# A minibinder for phosphopantetheine adenylyltransferase

The target is phosphopantetheine adenylyltransferase, an enzyme of coenzyme A biosynthesis. The site consists of a strand that offers backbone hydrogen bonds, with a partly hydrophobic helical surface on either side.

Target sequence: MIAIYPGSFDPITLGHLDIIERGSGLFEQIIVAVLCNPSKQPLFSVEKRLEQIRHCTQHLTNVTVDSFNGLTVDYAKQKQATVLLRGLRVLSDFEKELQMAHTNQTLWDGVETVFLATAKEYSFLSSSIVKEIAKFGGSVDHLVPPSILADICSSYPSP

Starting binder, 64 residues: RNSDNYEIEMRFENLGGYEYLEVKAFDKGEPEPANEIIFLASGFKSRKEAEEFADSLIDRWINR

The two are predicted to dock like this:
């Protein structure tokens, strides 16, 4: 089975990497799919995010990285990926996630949704929290893959 | 379902009218944290199909 793990990954965090690593044992292949969102102003370009994700997932032979626009379920159908992979954090609204899983199945009945809970140490972690900490000069080396730390520091020159 | 090296639990639950399958698998021969996986599945057509889907994921995880 091929799974799509969609997200903005701006930047990828250790919480995201935890889900990818655990999912790599469940699926034949995972496509980490960067969603292009024209209404947002991302910290990193799509191309930079693809590079960052590839670098920190290169040890996983069944993980590939791509970008897409539009509905995740349409992308999954195009790739013949029958699984949508979602991470759940403590603050996730699980009922809304279940509603979305039902909605996606009505759009393409070949898709199922799998949820993995993030590790306890990453239950609070988001890209927004990483950016906020870095913006105020805090250390994020315990929150992101080491390979992207320089990219984050370059984006927030410290006073 | 169980074997000498693995314990598998599956349970159907419902939240807000949406059914999902909770799956817990334990590998008795592995140390923490690699000895366990927990996943949820939703958006399935029937309970039988959900169980077959979960079995295929567990088989892959066992052979990882």
């Amino acid at each position: 089975m091929i799974a799509i793990y969609p997200g903005s990954f701006d930047p990828i965090t250790l919480g995201h990497l935890d889900i990818i690593e655990r999912g790599s044992g469940l699926f034949e292949q995972i496509i980490v799919a960067v969603l292009c969102n024209p209404s947002k102003q991302p910290l990193f370009s799509v191309e930079k995010r693809l590079e960052q994700i590839r670098h920190c997932t290169q040890h996983l032979t069944n993980v590939t990285v791509d970008s897409f626009n539009g509905l995740t379920v349409d992308y999954a159908k195009q790739k013949q990926a029958t699984v949508l992979l979602r991470g759940l954090r403590v603050l996730s609204d699980f009922e809304k996630e279940l509603q979305m899983a039902h909605t996606n199945q009505t759009l393409w009945d070949g898709v199922e949704t799998v949820f993995l809970a993030t590790a306890k140490e990453y239950s609070f972690l988001s890209s927004s929290i990483v950016k906020e900490i870095a913006k105020f000069g805090g250390s994020v080396d315990h929150l992101v893959p080491p390979s992207i730390l320089a990219d984050i520091c370059s984006s927030y020159p410290s006073p | 379902r169980n074997s000498d090296n693995y314990e598998i639990e599956m349970r159907f639950e419902n939240l807000g009218g949406y059914e999902y399958l909770e799956v817990k698998a334990f590998d008795k021969g592995e140390p923490e944290p690699a000895n366990e996986i927990i996943f949820l599945a939703s958006g399935f057509k029937s309970r039988k199909e959900a169980e077959e889907f979960a079995d295929s994921l567990i088989d892959r995880w066992i052979n990882r």

All structures and binding outcomes here are computed predictions, and none has been measured in an experiment.

In the starting design, binder L40 in the third strand and S42 just after it pair with the backbone of target F115 and T113. On one side, binder L15, Y18 and Y20 cover the target helix stretching from F94 to H102. On the other, the binder's helix lays F53, L57, R60 and W61 across a patch that includes target M1, L26, F27 and V114. Each candidate makes one or two substitutions in the running best, initially the starting design.

## The flanking surfaces and the binder loop

The first candidate changes R to K at position 60, where the arginine rests against target L26, F27 and E28. The substitution is predicted to be harmless, but it is not kept. Lysine reaches the same residues, which suggests that either long, basic side chain can fill the space.

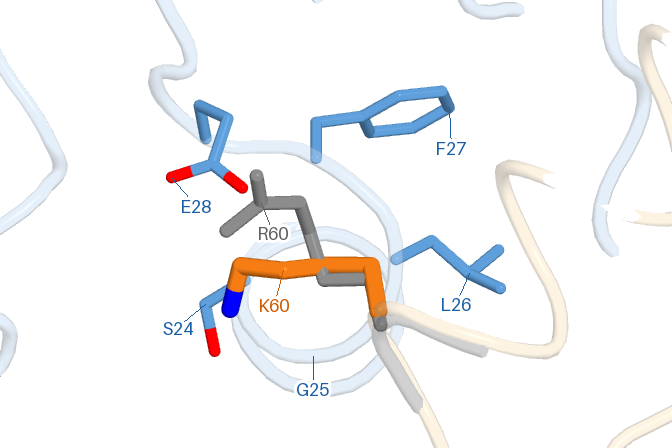
R to K at position 60 beside target S24 to E28, with the old side chain gray, the new one orange and target residues blue. In every panel, a dashed line is a polar contact in that particular model; the text follows the consensus of the predictions, so the two can differ.

The next pairs Y to Q at position 20 with G to A at position 43. The tyrosine, on the second strand, lies against target F94 and L98, while the loop glycine only grazes target A101, Q105, V111 and E112. A large loss is predicted, and the pair is dropped. The variant has no reliable placement on the target. Lost aromatic packing or a crowded loop could each be responsible.

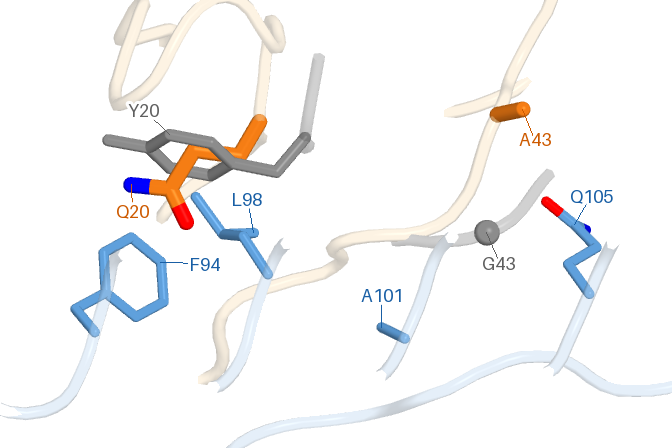
Y to Q at position 20 and G to A at position 43, with target F94, L98, A101 and Q105.

In the same loop, S to K at position 42 comes with K to H at position 45. The serine has its backbone bond to target T113, and the original lysine forms a salt bridge with target D109. Predicted binding is about the same, and neither is kept. Both interactions disappear, as does third-strand packing against target L26 and V114. New links may compensate: binder E36 forms a salt bridge with target R22, and binder I37 pairs with target A117.

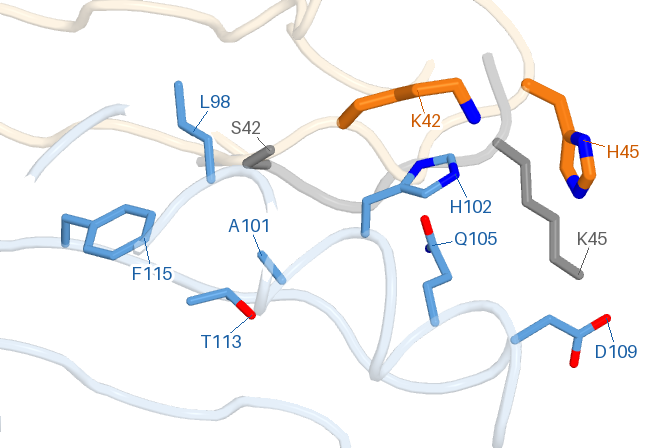
S to K at position 42 and K to H at position 45, with target Q105, D109 and T113.

L to E at position 57 replaces a helix leucine seated among target M1, L26 and F27. This is predicted to weaken binding sharply, so leucine stays. No dependable bound arrangement emerges, probably because burying a charge among hydrophobic side chains is costly.

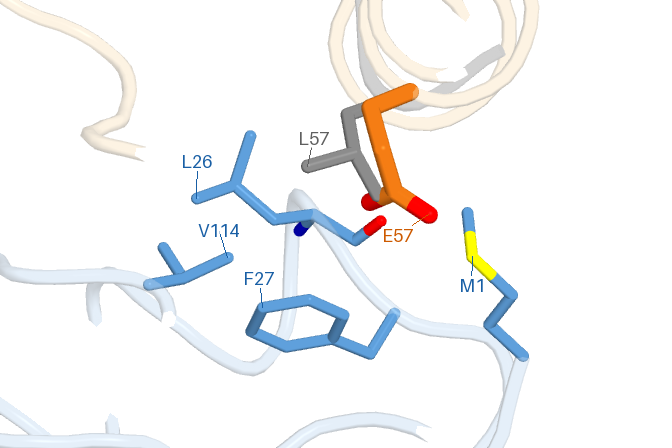
L to E at position 57, overlaid on the earlier design's placement, with target M1, L26, F27 and V114.

Y to F at position 18 removes the hydroxyl from a second-strand ring touching target L98, Q99 and H102. The prediction hardly moves, and the starting design remains the running best. Phenylalanine keeps these contacts, so the hydroxyl appears dispensable.

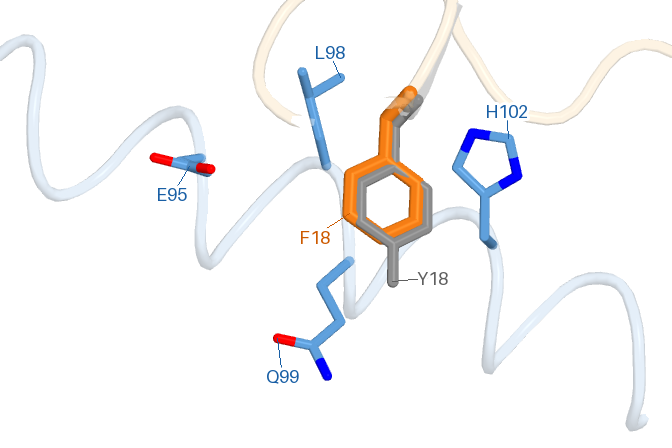
Y to F at position 18, with target E95, L98, Q99 and H102.

## The paired strands

I to K at position 38 alters a third-strand residue that only brushes target F115 and L116. It is predicted to boost binding, and this candidate becomes the running best.

The binder settles differently. Its K38 lies against target F94 and F115 and takes over the backbone bond to F115 from binder L40, which now meets target A101. Binder E36 also pairs with the backbone of target A117. The gain plausibly comes from this rearranged pairing and from lysine's long hydrocarbon stem, which can lie along aromatic rings while leaving its charge exposed.

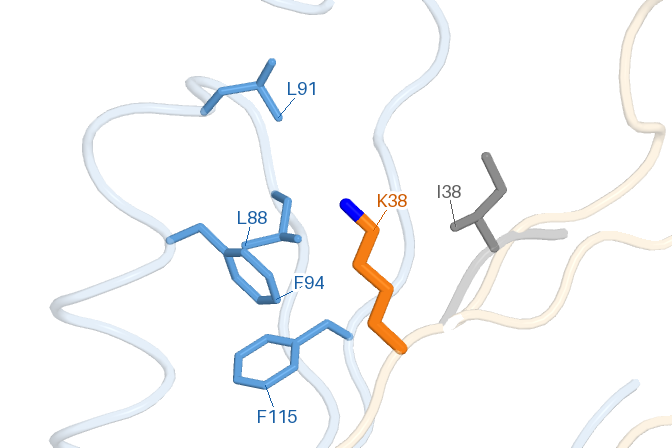
I to K at position 38, with the old binder overlaid on the new placement beside target L88, L91, F94 and F115.

Next door, I to L at position 37 reshapes a side chain touching target L26 and L116. The change is predicted to be neutral and is not carried forward. Leucine retains only target L26, so the contact with target L116 seems to matter little.

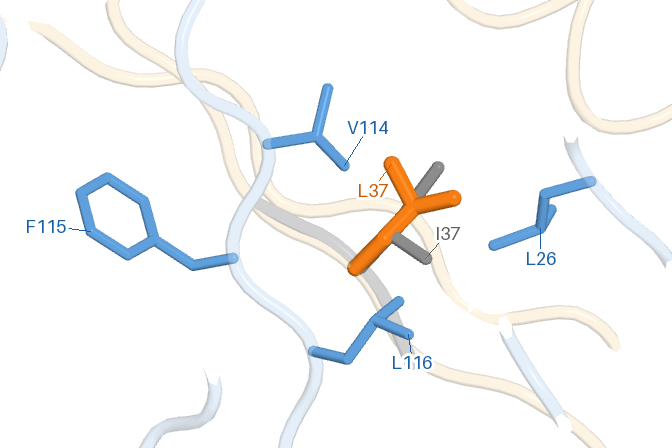
I to L at position 37, with target L26, V114, F115 and L116.

## Around target G25 and L26

W to Y at position 61 shrinks a helix residue that covers target G25 and L26 and bonds to the G25 backbone. Binding is predicted to diminish, and tryptophan stays. Tyrosine touches only target L26, while binder I37 loses its own contact with that leucine. The larger ring may help seat this end of the helix.

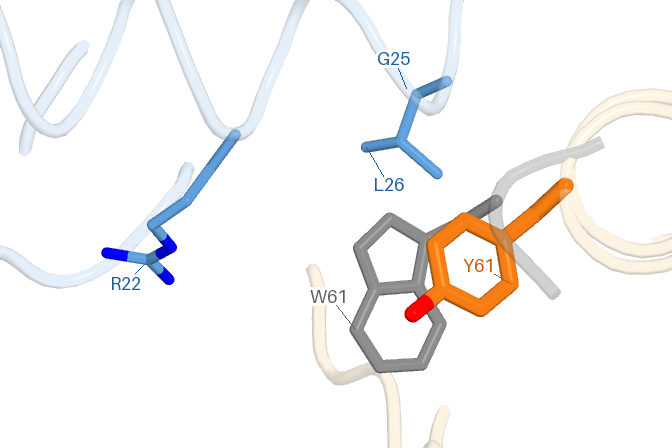
W to Y at position 61, with target R22, G25 and L26.

R to E at position 64 reverses the side-chain charge of the binder's terminal residue, which leans on target G25. The result is a large predicted loss, and arginine is retained. Glutamate finds no lasting partner, and binder I37 again leaves target L26. Repulsion from target E28 is conceivable, but the contacts alone do not explain so large an effect.

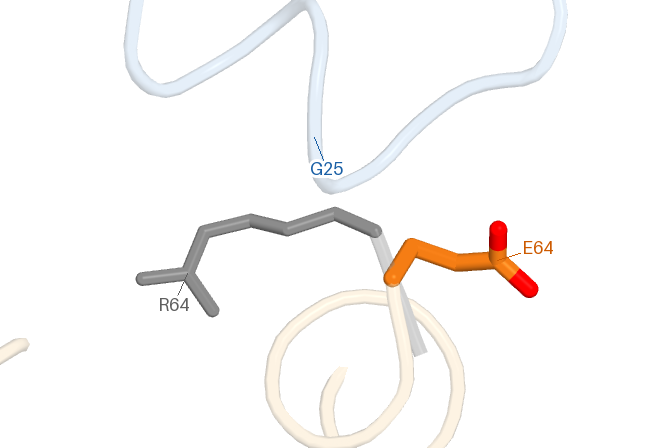
R to E at position 64, with target G25.

N to V at position 35 replaces a third-strand asparagine that hydrogen bonds to target R22. The substitution is predicted to strengthen binding and joins K38 in the running best. Valine sits against target L26, while binder I37 loses touch with target L116. A nonpolar side chain that favors strands probably suits this spot better than an amide that must compete with water for its bond.

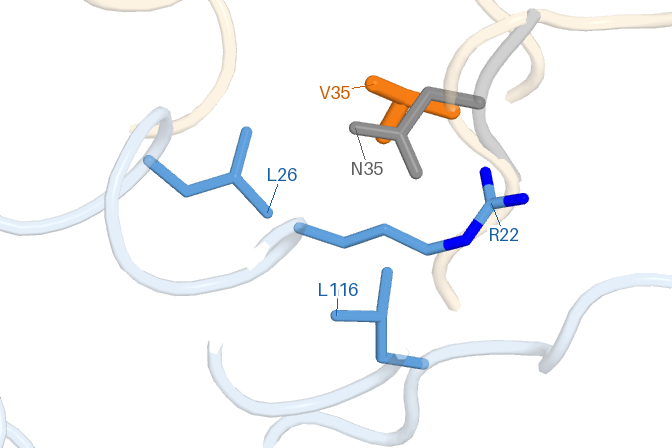
N to V at position 35, with target R22, L26 and L116.

W to T at position 61 removes the tryptophan ring, at a residue whose only clear contact is now the backbone bond to target G25. It is predicted to be very harmful and is set aside. Threonine keeps that bond and adds another to the same glycine, so the contacts do not account for the loss. Taken with the tyrosine result, it suggests that tryptophan's bulk supports the local structure. Threonine also tends to fit helices poorly.

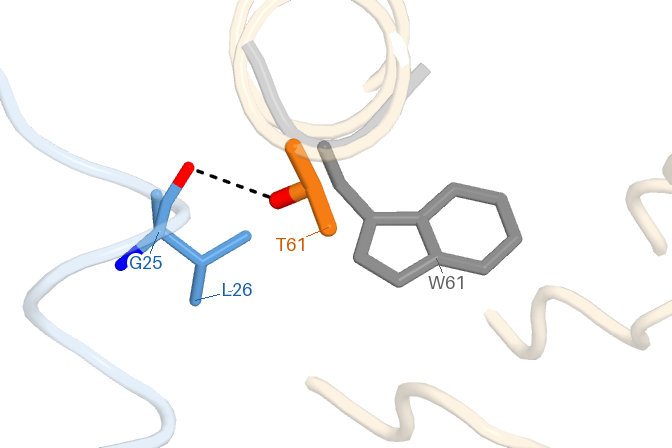
W to T at position 61, with target G25 and L26.

Another candidate combines F to E at position 44 with R to N at position 60. The loop phenylalanine rests on target E112, and the arginine spans target L26, F27 and E28, now with a salt bridge to E28. Predicted binding falls steeply, and the pair is rejected. The binder cannot be placed with confidence. An acid beside target E112 or the missing salt bridge could be the cause.

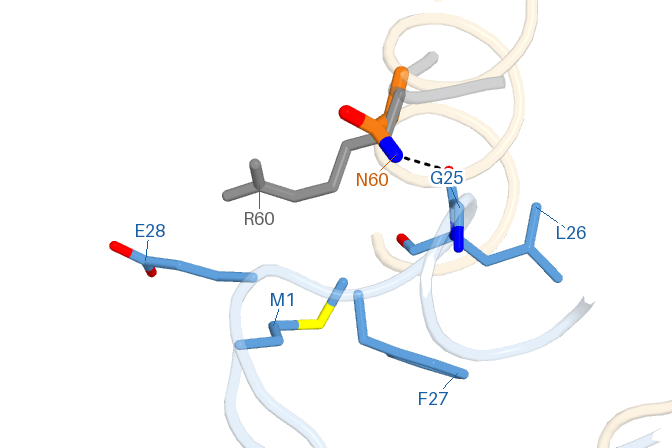
R to N at position 60, one of the paired substitutions, with target M1 and G25 to E28.

R to N at position 60 is then made alone, replacing the same arginine on target L26, F27 and E28. It is predicted to be harmless, leaving the running best as it is. Asparagine touches target L26 and hydrogen bonds to its backbone. The salt bridge therefore looks optional, and the preceding loss points to binder E44, alone or in combination.

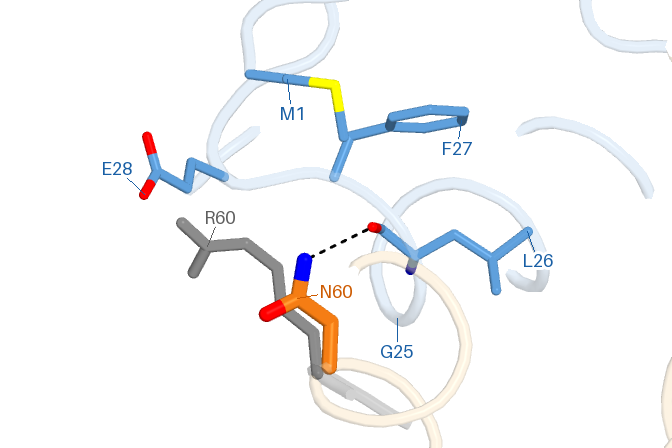
R to N at position 60 alone, with target M1 and G25 to E28.

## Strand and helix around target V114

E to L at position 36 is combined with L to M at position 57. The glutamate touches target A117 and pairs with its backbone, while binder L57 now contacts target M1 and F27. Together they give a predicted gain, and both enter the running best. Binder L36 keeps the same links to target A117, and binder M57 reaches target L26, F27 and V114. Flexible methionine may fit this hydrophobic patch better, consistent with glutamate's poor result there, but neither substitution is tested alone.

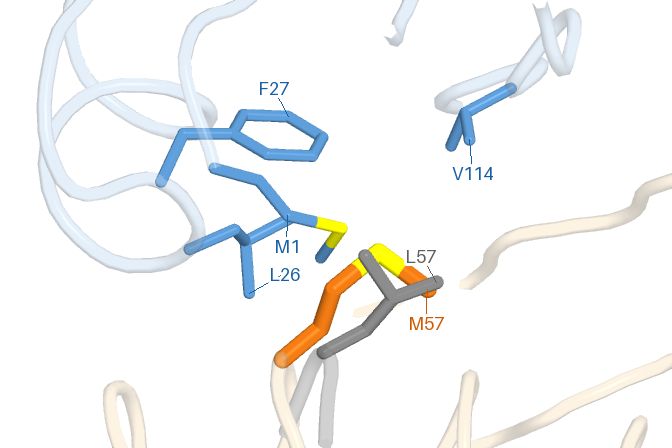
L to M at position 57, one of the paired substitutions, with target M1, L26, F27 and V114.

K to I at position 38 comes with F to W at position 53. The lysine lies along target L88 and F94 and bonds to the F115 backbone, and the phenylalanine touches target M1, E112 and V114. The pair is predicted to weaken binding and is not kept. Isoleucine preserves the backbone bond and tryptophan adds target V83, but binder V35 and M57 both leave target L26, and the methionine trades target V114 for M1. Losing lysine probably contributes, given its earlier benefit, though the bulkier ring may also displace its neighbors.

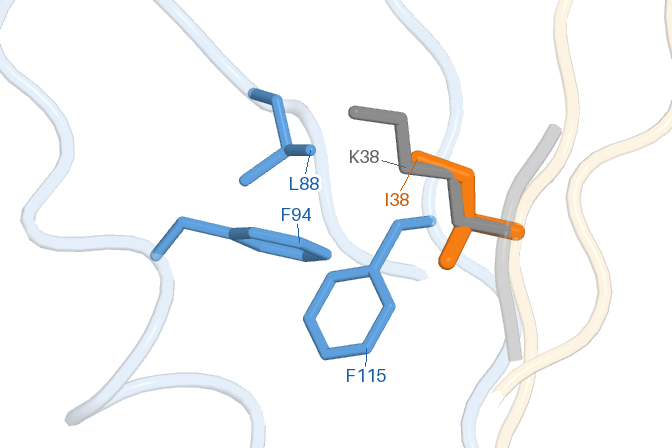
K to I at position 38, one of the paired substitutions, with target L88, F94 and F115.

I to L at position 37 returns, with the isoleucine now against target V114 and L116. Little change in binding is predicted, so isoleucine stays. Leucine holds only target V114, again suggesting that this position tolerates either shape.

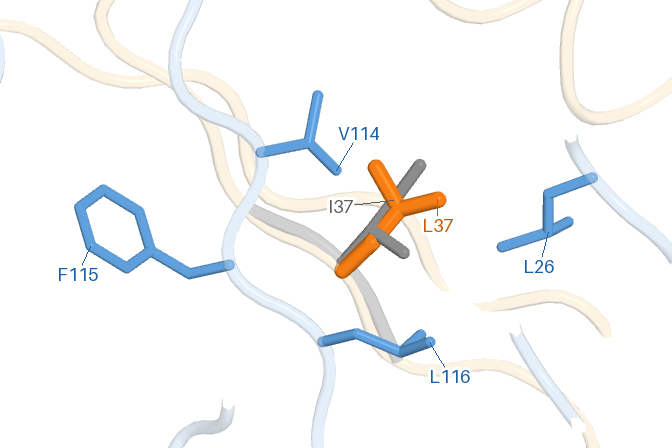
I to L at position 37 in the later design, with target L26, V114, F115 and L116.

## The whole interface

The best design overall carries N to V at position 35, E to L at position 36, I to K at position 38 and L to M at position 57. It shows a large predicted gain over the start, and its interface is modelled with confidence.

Final binder: RNSDNYEIEMRFENLGGYEYLEVKAFDKGEPEPAVLIKFLASGFKSRKEAEEFADSMIDRWINR

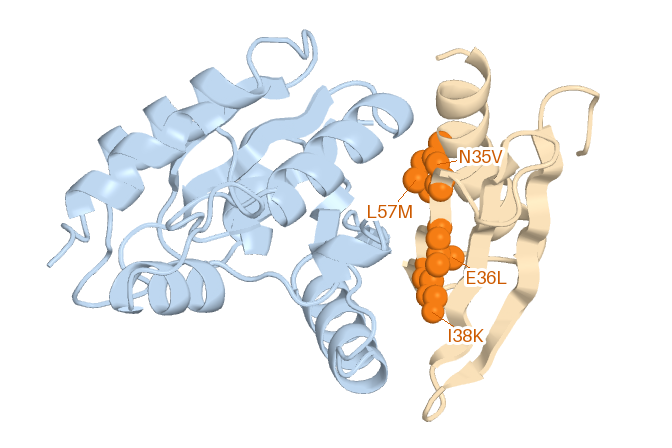
The final complex, with the target pale blue, the binder pale orange and side chains that differ from the start as orange spheres.

The predictions favor a binder strand whose positions 36 and 38 pair with the backbone of target A117 and F115. Lysine is preferred to isoleucine at 38, beside target L88 and F94, and valine to asparagine at 35, beside target L26. Binder L15, Y18, Y20 and L40 supply hydrophobic cover for the helix around target L98. On the opposite flank, the favored binder has phenylalanine at 53, methionine or leucine at 57, tryptophan at 61 and arginine at 64.

There is room for variation at binder positions 18 (tyrosine or phenylalanine), 37 (isoleucine or leucine) and 60 (arginine, lysine or asparagine). The predictions disfavor glutamate at 57, 64 and probably 44, and smaller replacements for W61. They also disfavor the binder combinations Q20 with A43 and I38 with W53.